Researcher: The target is an ATP-binding protein from Betaproteobacteria, possibly just one domain of it. The site is a mostly helical surface mixing charged and hydrophobic side chains.

The target sequence is MHWRIFCECAQDRNVIFYYEGYFSQTIIAAVSDAVKMRTEQVGAANTTRRKLFSSFIEMTQNIIHYSVDAYVTQDNRQFNNEVRHGSICISTQAGRFYLHCANPVNAAVAHQLQQKLEHLRSLTIDDIKREYKRTLRSETPDDSKGAGLGLLTVARDASAPLEFEFTPIENSDHMLFYLKATI

The starting nanobody is QVQLVESGGGLVQAGGSLRLSCAASGATVSDLFVTWFRQAPGKEREFVAAVSSGSDGTTYLPSVKGRFTISRDNAKNTVYLQMSSLKPEDTAVYYCGGAGTLADFLGDKYNYWGQGTQVTVSS

The predicted pose of the binder on its target:
């Protein structure tokens, strides 16, 4: 039942990639190659592949930025040795691609993200495109283009408003953060 | 050069009202994403309310929703926080922060800060 039901659900949703574990820049690079290969194999158009790949990178960078579940690693290629736990699932149906990610966050971060994402949802696509261009013309340093520019980029490229959800984690003051982008 | 200056803090009895002001200079306040924060002694800074650049979009901390109202007066280049039904737990230093772009706001990066104004709610 358990394994069979999982396989049936993944087949029904045409899951082409799934990873759950700790994310690092090294892991994102390795997974990126697999995602590129899978999207080519399913015959996605070049424009869709670019948006999907860009959104994949930004959403996995958000896991590293926001996840409260951190582990110190021996890999010294990063500025800090921490890696962050989360998951990402890529699926396809009717010519569209769905990116689902999830990671734990503390309550303060959950509150912050919910309010920022609710605000983003209140904007039209024209507002989002205008603000994206305004950000590119900004004189802010490159390090100020982190999670905020990432979310804005995903929202600009998505074919529908970003979907999100926060659910309590049993026996914890943390929340599980879900984010979905449709490409 | 953009500057934000808070005012309107003070001592008020529980159940009372107070209006905080965040006056901007060096920038048009409608071009900023303005957010009110508060910080009580020994606690982390907490989001209270935000108003969108160029629109009427607002967002509130759940515990203040229905009691606090954020607004913008473009003629006075000022953002207000109208606080009512005040409780002792609202006691804090209140700060306004300004983000110049949506990307900065979404990333919780505020380029401009006021010095803060003390609000004390007595029981």
């Amino acid at each position: 039942m358990h394994w069979r039901i999982f396989c049936e659900c993944a087949q029904d949703r045409n899951v082409i990639f799934y990873y759950e574990g700790y994310f690092s820049q090294t892991i994102i690079a390795a997974v990126s190659d697999a995602v590129k290969m899978r999207t080519e194999q399913v015959g996605a158009a070049n424009t869709t592949r670019r948006k999907l790949f860009s959104s994949f990178i930004e959403m996995t960078q958000n896991i590293i930025h926001y996840s409260v579940d951190a582990y110190v690693t021996q890999d010294n290629r990063q500025f800090n040795n921490e890696v962050r736990h989360g998951s990402i699932c890529i699926s396809t149906q009717a010519g569209r691609f769905y990116l689902h990610c999830a990671n734990p966050v503390n309550a303060a971060v959950a509150h912050q993200l919910q309010q920022k994402l609710e605000h983003l949802r209140s904007l039209t696509i024209d507002d989002i495109k205008r603000e994206y261009k305004r950000t590119l013309r900004s004189e802010t340093p490159d390090d100020s283009k982190g999670a905020g520019l990432g979310l804005l980029t995903v929202a600009r490229d998505a074919s529908a408003p970003l979907e999100f959800e926060f659910t309590p984690i049993e026996n914890s003051d943390h929340m599980l953060f879900y984010l979905k982008a449709t490409i | 050069q953009v500057q934000l200056v808070e005012s309107g803090g003070g001592l008020v009895q529980a159940g009372g009202s107070l209006r905080l002001s965040c006056a901007a200079s060096g920038a048009t306040v409608s071009d900023l994403f303005v957010t009110w924060f508060r910080q009580a002694p020994g606690k982390e800074r907490e989001f209270v309310a935000a108003v969108s650049s160029g629109s009427d979009g607002t967002t509130y901390l759940p515990s203040v929703k229905g009691r606090f109202t954020i607004s913008r007066d473009n003629a006075k280049n000022t953002v207000y926080l109208q606080m009512s039904s005040l409780k002792p737990e609202d006691t804090a230093v209140y700060y306004c922060g300004g983000a110049g772009t949506l990307a900065d706001f979404l990333g919780d990066k505020y380029n401009y800060w006021g010095q803060g104004t003390q609000v004390t709610v007595s029981s």

Modeller: All structures and binding effects here are computed predictions, not measurements. Numbering is sequential along each chain, with no antibody scheme, and residues are the nanobody's unless marked as the target's.

Researcher: In CDR3, Gly100 makes a backbone hydrogen bond with target Arg134. Phe105 makes one with target Lys116 and lies against it and target His119. What do p.Gly100Asp and p.Phe105Asp do together?

Modeller: Predicted binding is greatly reduced, and the mutant has no reliable placement. Replacing an interface ring with a charge may be costly, but this pair cannot separate the causes.

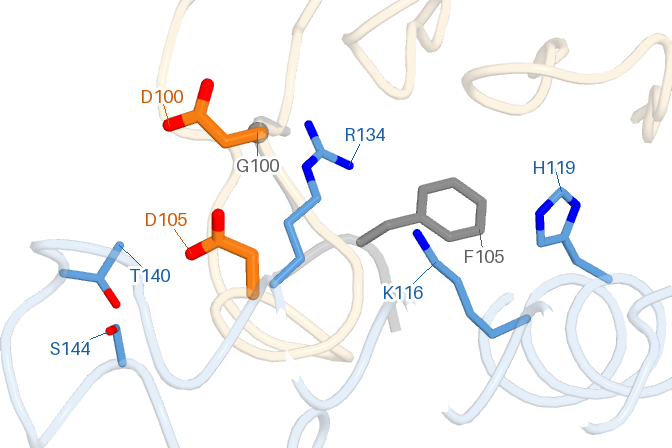
Substitutions p.Gly100Asp and p.Phe105Asp are overlaid on the earlier pose, with old side chains gray, new ones orange, and target Lys116, His119 and Arg134 blue. In every panel, a dashed line is a polar contact in that particular model; the discussion ignores those that don't recur across predictions.

Researcher: What if p.Gly100Asp is paired with p.Asp31Ser in CDR1, where Asp31 also has a backbone bond to target Arg134?

Modeller: Predicted binding is essentially unchanged. Both bonds persist, as backbone bonds can when side chains change. This points to Asp105 as the likelier problem earlier.

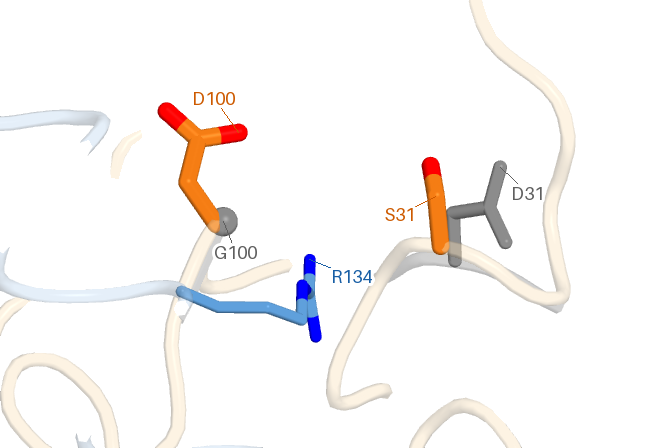
Substitutions p.Asp31Ser and p.Gly100Asp appear with target Arg134.

Researcher: In CDR3, Ala103 touches target Thr135 and Leu149, while Asp108 touches target Gln112 and forms a salt bridge with target Lys116. How about p.Ala103Leu with p.Asp108Leu?

Modeller: They sharply reduce predicted binding, leaving no trustworthy pose. Crowding at 103, loss of the charge at 108, or both could be responsible.

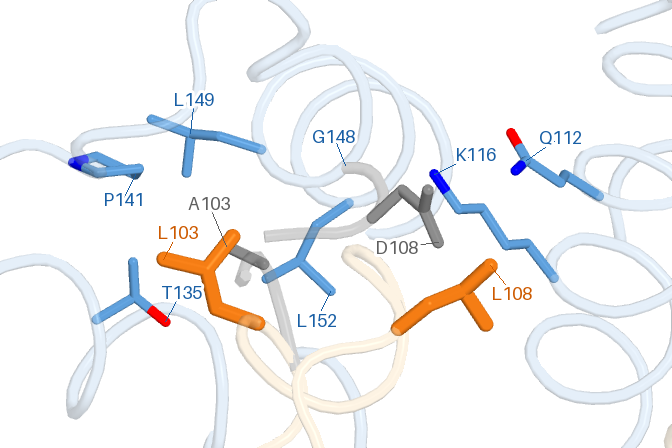
Substitutions p.Ala103Leu and p.Asp108Leu appear with target Gln112, Lys116, Thr135 and Leu149.

Researcher: Asp104 in CDR3 only grazes target Thr140 and Ser144. What follows from p.Asp104Ser?

Modeller: A large reduction in predicted binding, with the complex left uncertain. Those faint contacts don't explain it, though the aspartate might support the loop's shape.

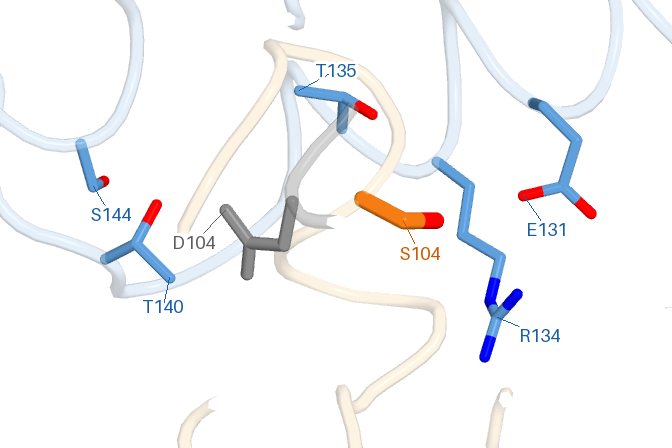
Substitution p.Asp104Ser is overlaid on the earlier pose near target Arg134, Thr140 and Ser144.

Researcher: And p.Gly107Phe, where the CDR3 glycine brushes target Gly148?

Modeller: Predicted binding is strongly reduced, and no dependable pose emerges. The loop may need glycine's small size or backbone freedom.

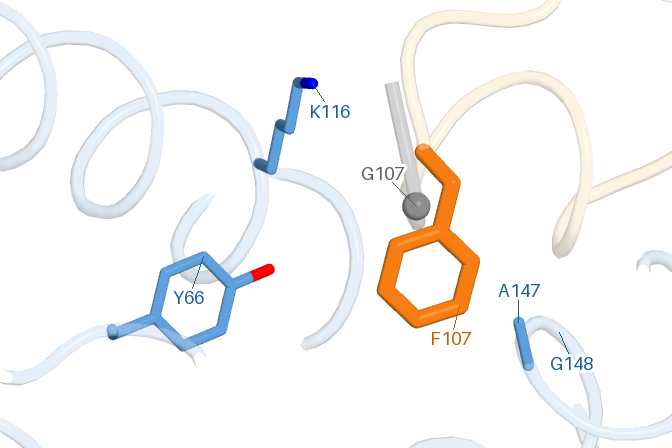
Substitution p.Gly107Phe appears with target Tyr66, Lys116, Ala147 and Gly148.

Researcher: Leu102 in CDR3 rests against target Leu123, Glu131 and Leu152. What does p.Leu102Phe do?

Modeller: It reduces predicted binding. The ring adds contacts with target His119 and Leu120, but the nanobody shifts. Ser52 and Phe105 lose their hold on target His119, and Asp31 loses its backbone bond. The extra bulk seems to displace useful interactions elsewhere.

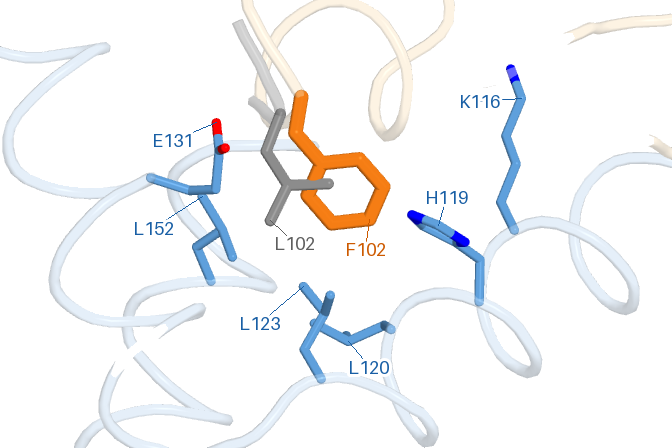
Substitution p.Leu102Phe appears among target His119, Leu120, Leu123, Glu131 and Leu152.

Researcher: In CDR2, Ser53 skims target Arg134 and Gly54 has no consistent partner. What about p.Ser53Ala with p.Gly54Arg?

Modeller: Predicted binding is greatly improved, and this mutant replaces the start as the best design so far. Ala53 lightly touches target Glu131, while Arg54 forms a salt bridge with it and lies along target Arg134. The bridge plausibly outweighs that nearby like charge and the loss of the backbone bonds from Asp31 and Gly100, though neither substitution is tested alone.

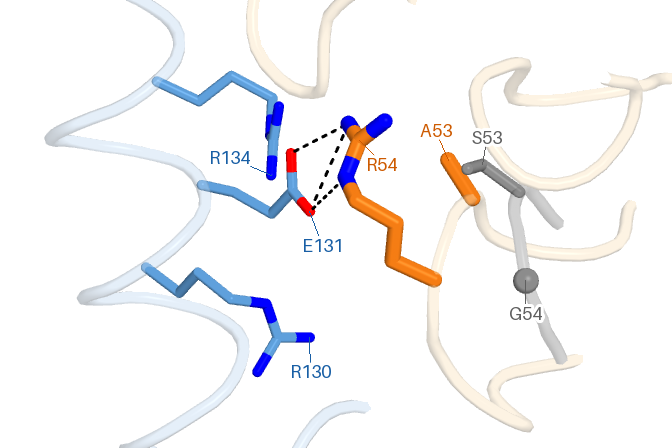
Substitutions p.Ser53Ala and p.Gly54Arg appear with target Arg130, Glu131 and Arg134.

Researcher: With Arg54 now bridging to target Glu131, what does p.Arg54Tyr do?

Modeller: Predicted binding is much reduced. Tyrosine touches target Arg130, Glu131 and Arg134 and hydrogen-bonds to the last, but the salt bridge goes, as do hydrogen bonds from Ser52 and Thr59 to target His119. Packing apparently cannot replace the positive charge.

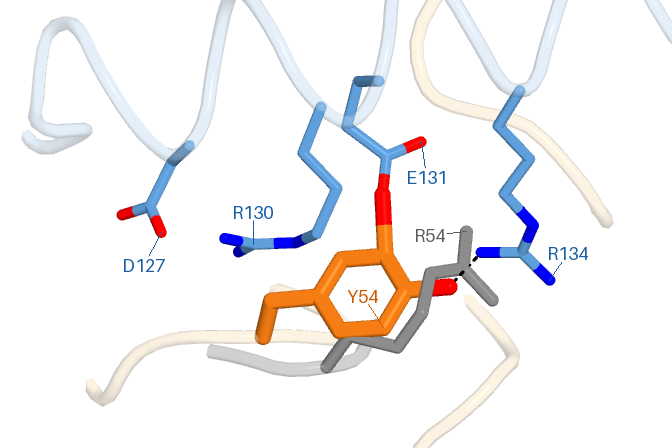
Substitution p.Arg54Tyr appears with target Arg130, Glu131 and Arg134.

Researcher: Also in CDR2, Gly57 grazes target His119, Ser122 and Leu123. Thr59 sits against target Glu118 and His119, hydrogen-bonding to the histidine's backbone and side chain. How do p.Gly57Leu and p.Thr59Ser fare?

Modeller: Together they reduce predicted binding. Leu57 settles against target His119 and Ser122, but Ser59 merely brushes target Gln115, and Asp108 loses packing. Threonine's methyl may help position its hydroxyl, although the leucine could also contribute.

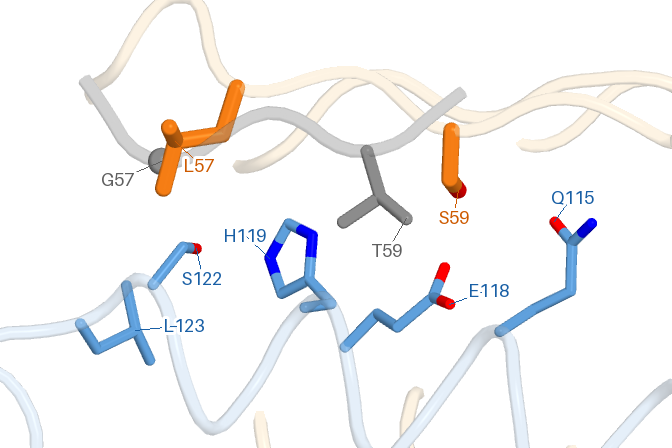
Substitutions p.Gly57Leu and p.Thr59Ser appear with target Gln115, Glu118, His119 and Ser122.

Researcher: Thr58 in CDR2 scarcely reaches target His119 and Ser122, while Asp108 pairs with target Lys116. What about p.Thr58Asn with p.Asp108Thr?

Modeller: Predicted binding is heavily reduced, with no credible placement. Losing the negative charge is a plausible cause, but it is not isolated here.

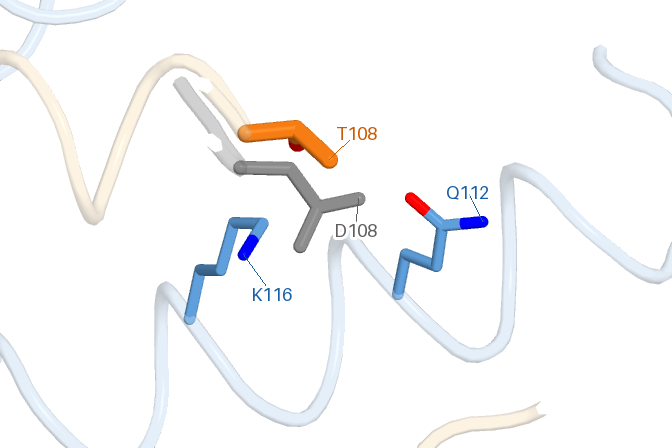
Substitution p.Asp108Thr appears with target Gln112 and Lys116.

Researcher: Back at Gly107, beside target Gly148, what does p.Gly107Thr give?

Modeller: Reduced predicted binding. Threonine reaches target Ala147, and some contacts form elsewhere, but Ala103, Leu106 and Asp108 lose touch with target Leu149, Leu120 and Gln112, respectively. As with phenylalanine, a side chain here probably unsettles the loop.

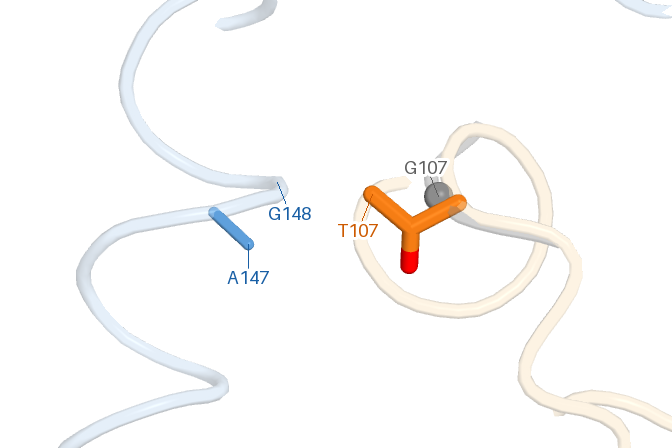
Substitution p.Gly107Thr appears with target Ala147 and Gly148.

Researcher: Leu106 in CDR3 nestles among target Lys116, Leu120, Gly148 and Leu152. What happens with p.Leu106Gly?

Modeller: Predicted binding is severely reduced and the pose becomes uncertain. Glycine likely leaves a hydrophobic hollow unfilled and loosens the loop.

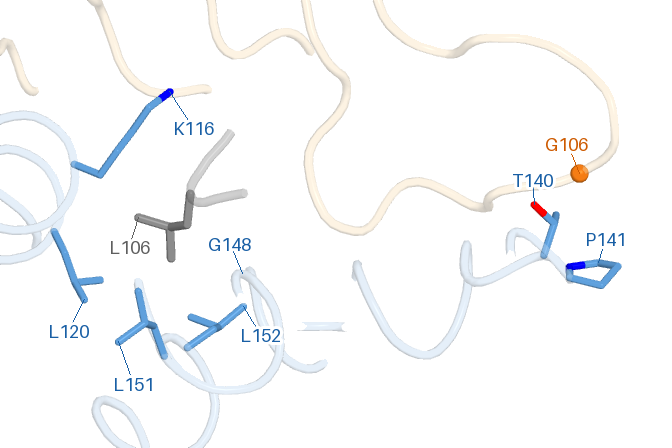
Substitution p.Leu106Gly is overlaid on the earlier pose among target Lys116, Leu120, Gly148 and Leu152.

Researcher: Gly100 has no stable target contact in the best design so far. What does p.Gly100Asp do alone?

Modeller: It improves predicted binding and is carried forward alongside Ala53 and Arg54. Asp100 has no lasting partner either, so contacts don't explain the gain. The earlier pairing with Ser31 is neutral, so the benefit may depend on the surrounding sequence.

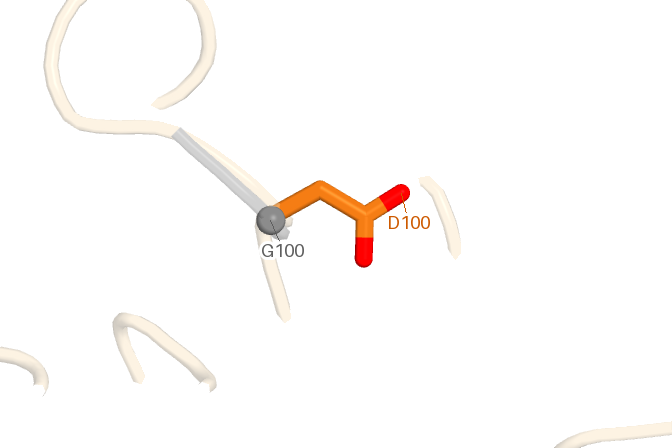
Substitution p.Gly100Asp appears with no target residue close enough to draw.

Researcher: Thr59 hydrogen-bonds to target His119, and Phe105 leans on target Lys116 and His119. How about p.Thr59Tyr with p.Phe105His?

Modeller: The mutant's predicted binding is far lower. Tyr59 keeps the packing but loses the hydrogen bonds. His105 gains a bond to target His119 and keeps its backbone bond to target Lys116, but stops packing against that lysine. Either loss could matter.

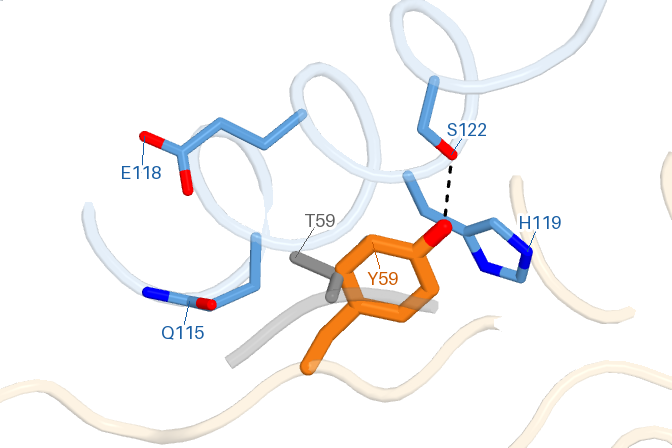
Substitution p.Thr59Tyr appears with target Glu118 and His119.

Researcher: Tyr110 in CDR3 hydrogen-bonds to target Lys116. What does p.Tyr110Asp do?

Modeller: It greatly reduces predicted binding. Asp110 finds no steady partner, and Asp108 loses its packing. Despite its complementary charge, aspartate is probably too short to reach the lysine, and it may repel Asp108.

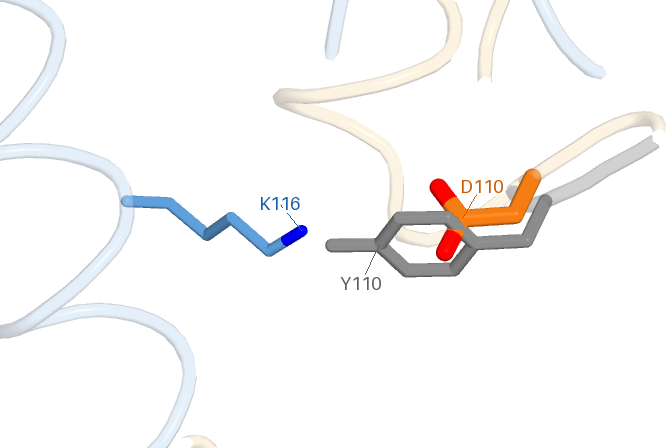
Substitution p.Tyr110Asp appears with target Lys116.

Researcher: And p.Thr59Val, at the threonine bonded to target His119?

Modeller: Predicted binding is sharply reduced. Valine has nearly the same shape and still touches target Glu118 and His119, but its side chain cannot hydrogen-bond. That argues for the hydroxyl's importance, while the serine mutant suggests it must also be well positioned.

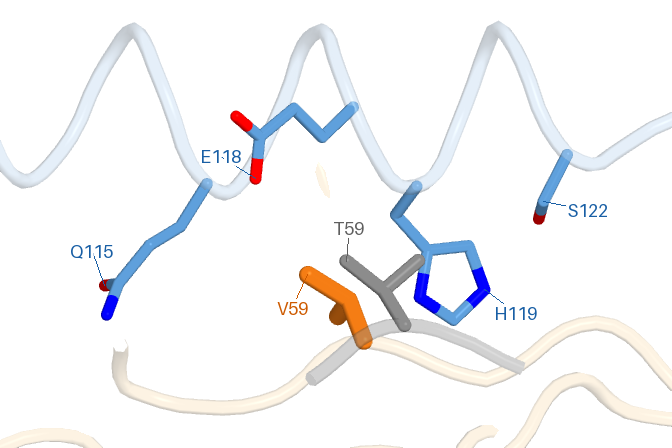
Substitution p.Thr59Val appears with target Glu118 and His119.

Researcher: Asp108 contacts target Gln112 and Lys116, with a salt bridge to the latter. What about p.Asp108His?

Modeller: Predicted binding is reduced. Histidine touches both residues but loses the bridge. This suggests the charge matters, consistent with the double mutants carrying leucine or threonine here.

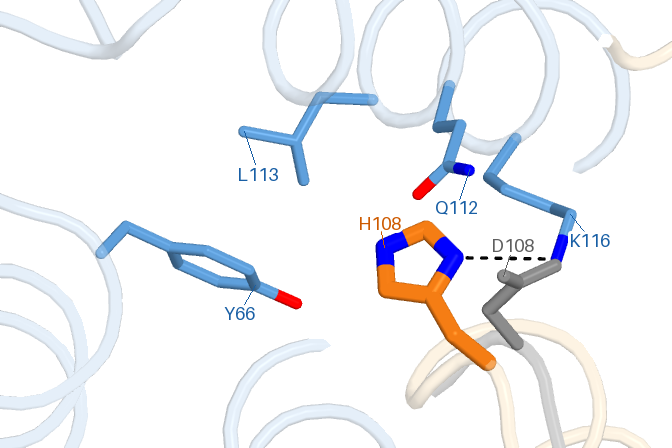
Substitution p.Asp108His appears with target Gln112 and Lys116.

Researcher: What of p.Gly57Pro, where glycine lightly touches target His119, Ser122 and Leu123?

Modeller: Predicted binding stays about level, and the substitution is not kept. Proline rests on target Ser122 and Leu123, apparently fitting without adding much.

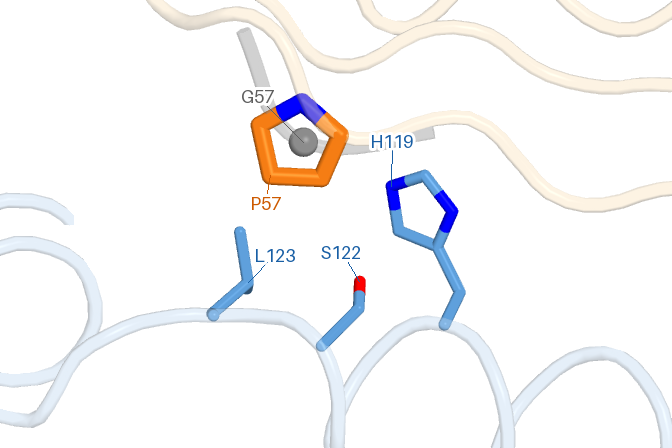
Substitution p.Gly57Pro appears with target His119, Ser122 and Leu123.

Researcher: Which design is best overall?

Modeller: The one carrying p.Ser53Ala, p.Gly54Arg and p.Gly100Asp. Its predicted binding is greatly improved over the start, and its interface is modelled with confidence.

Its sequence is QVQLVESGGGLVQAGGSLRLSCAASGATVSDLFVTWFRQAPGKEREFVAAVSARSDGTTYLPSVKGRFTISRDNAKNTVYLQMSSLKPEDTAVYYCGGADTLADFLGDKYNYWGQGTQVTVSS

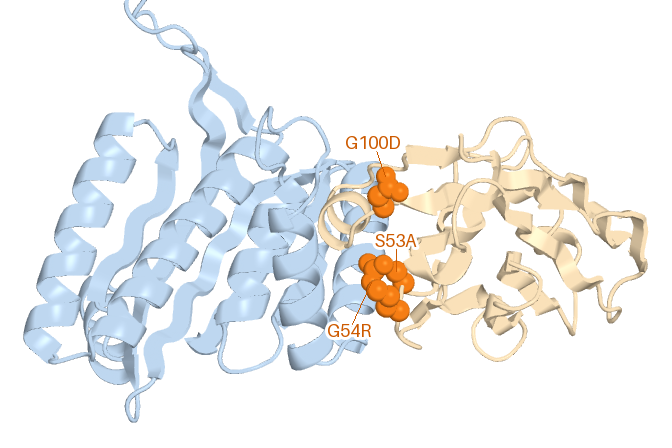
The whole complex shows the target in pale blue and the nanobody in pale orange, with side chains that differ from the start as orange spheres.

Researcher: What does this target want from a binder?

Modeller: The predictions favor a snug hydrophobic center with specific polar partners around it. Leu102, Ala103 and Leu106 cover the patch formed by target Leu120, Leu123, Leu149 and Leu152, while Phe105 lies across target Lys116 and His119. That lysine is best served by a negative charge at 108 and a long hydrogen-bonding side chain, tyrosine, at 110. The histidine takes hydrogen bonds from Ser52 and Thr59, and target Glu131 favors arginine at 54, here accompanied by Ala53. Aspartates at 100 and 104 are also favored, despite little or no contact.

The predictions argue against enlarging Leu102, adding a side chain at Gly107, stripping Leu106, or giving up the salt bridges and hydrogen bonds at 54, 59, 108 and 110, even where the replacement still packs against the target.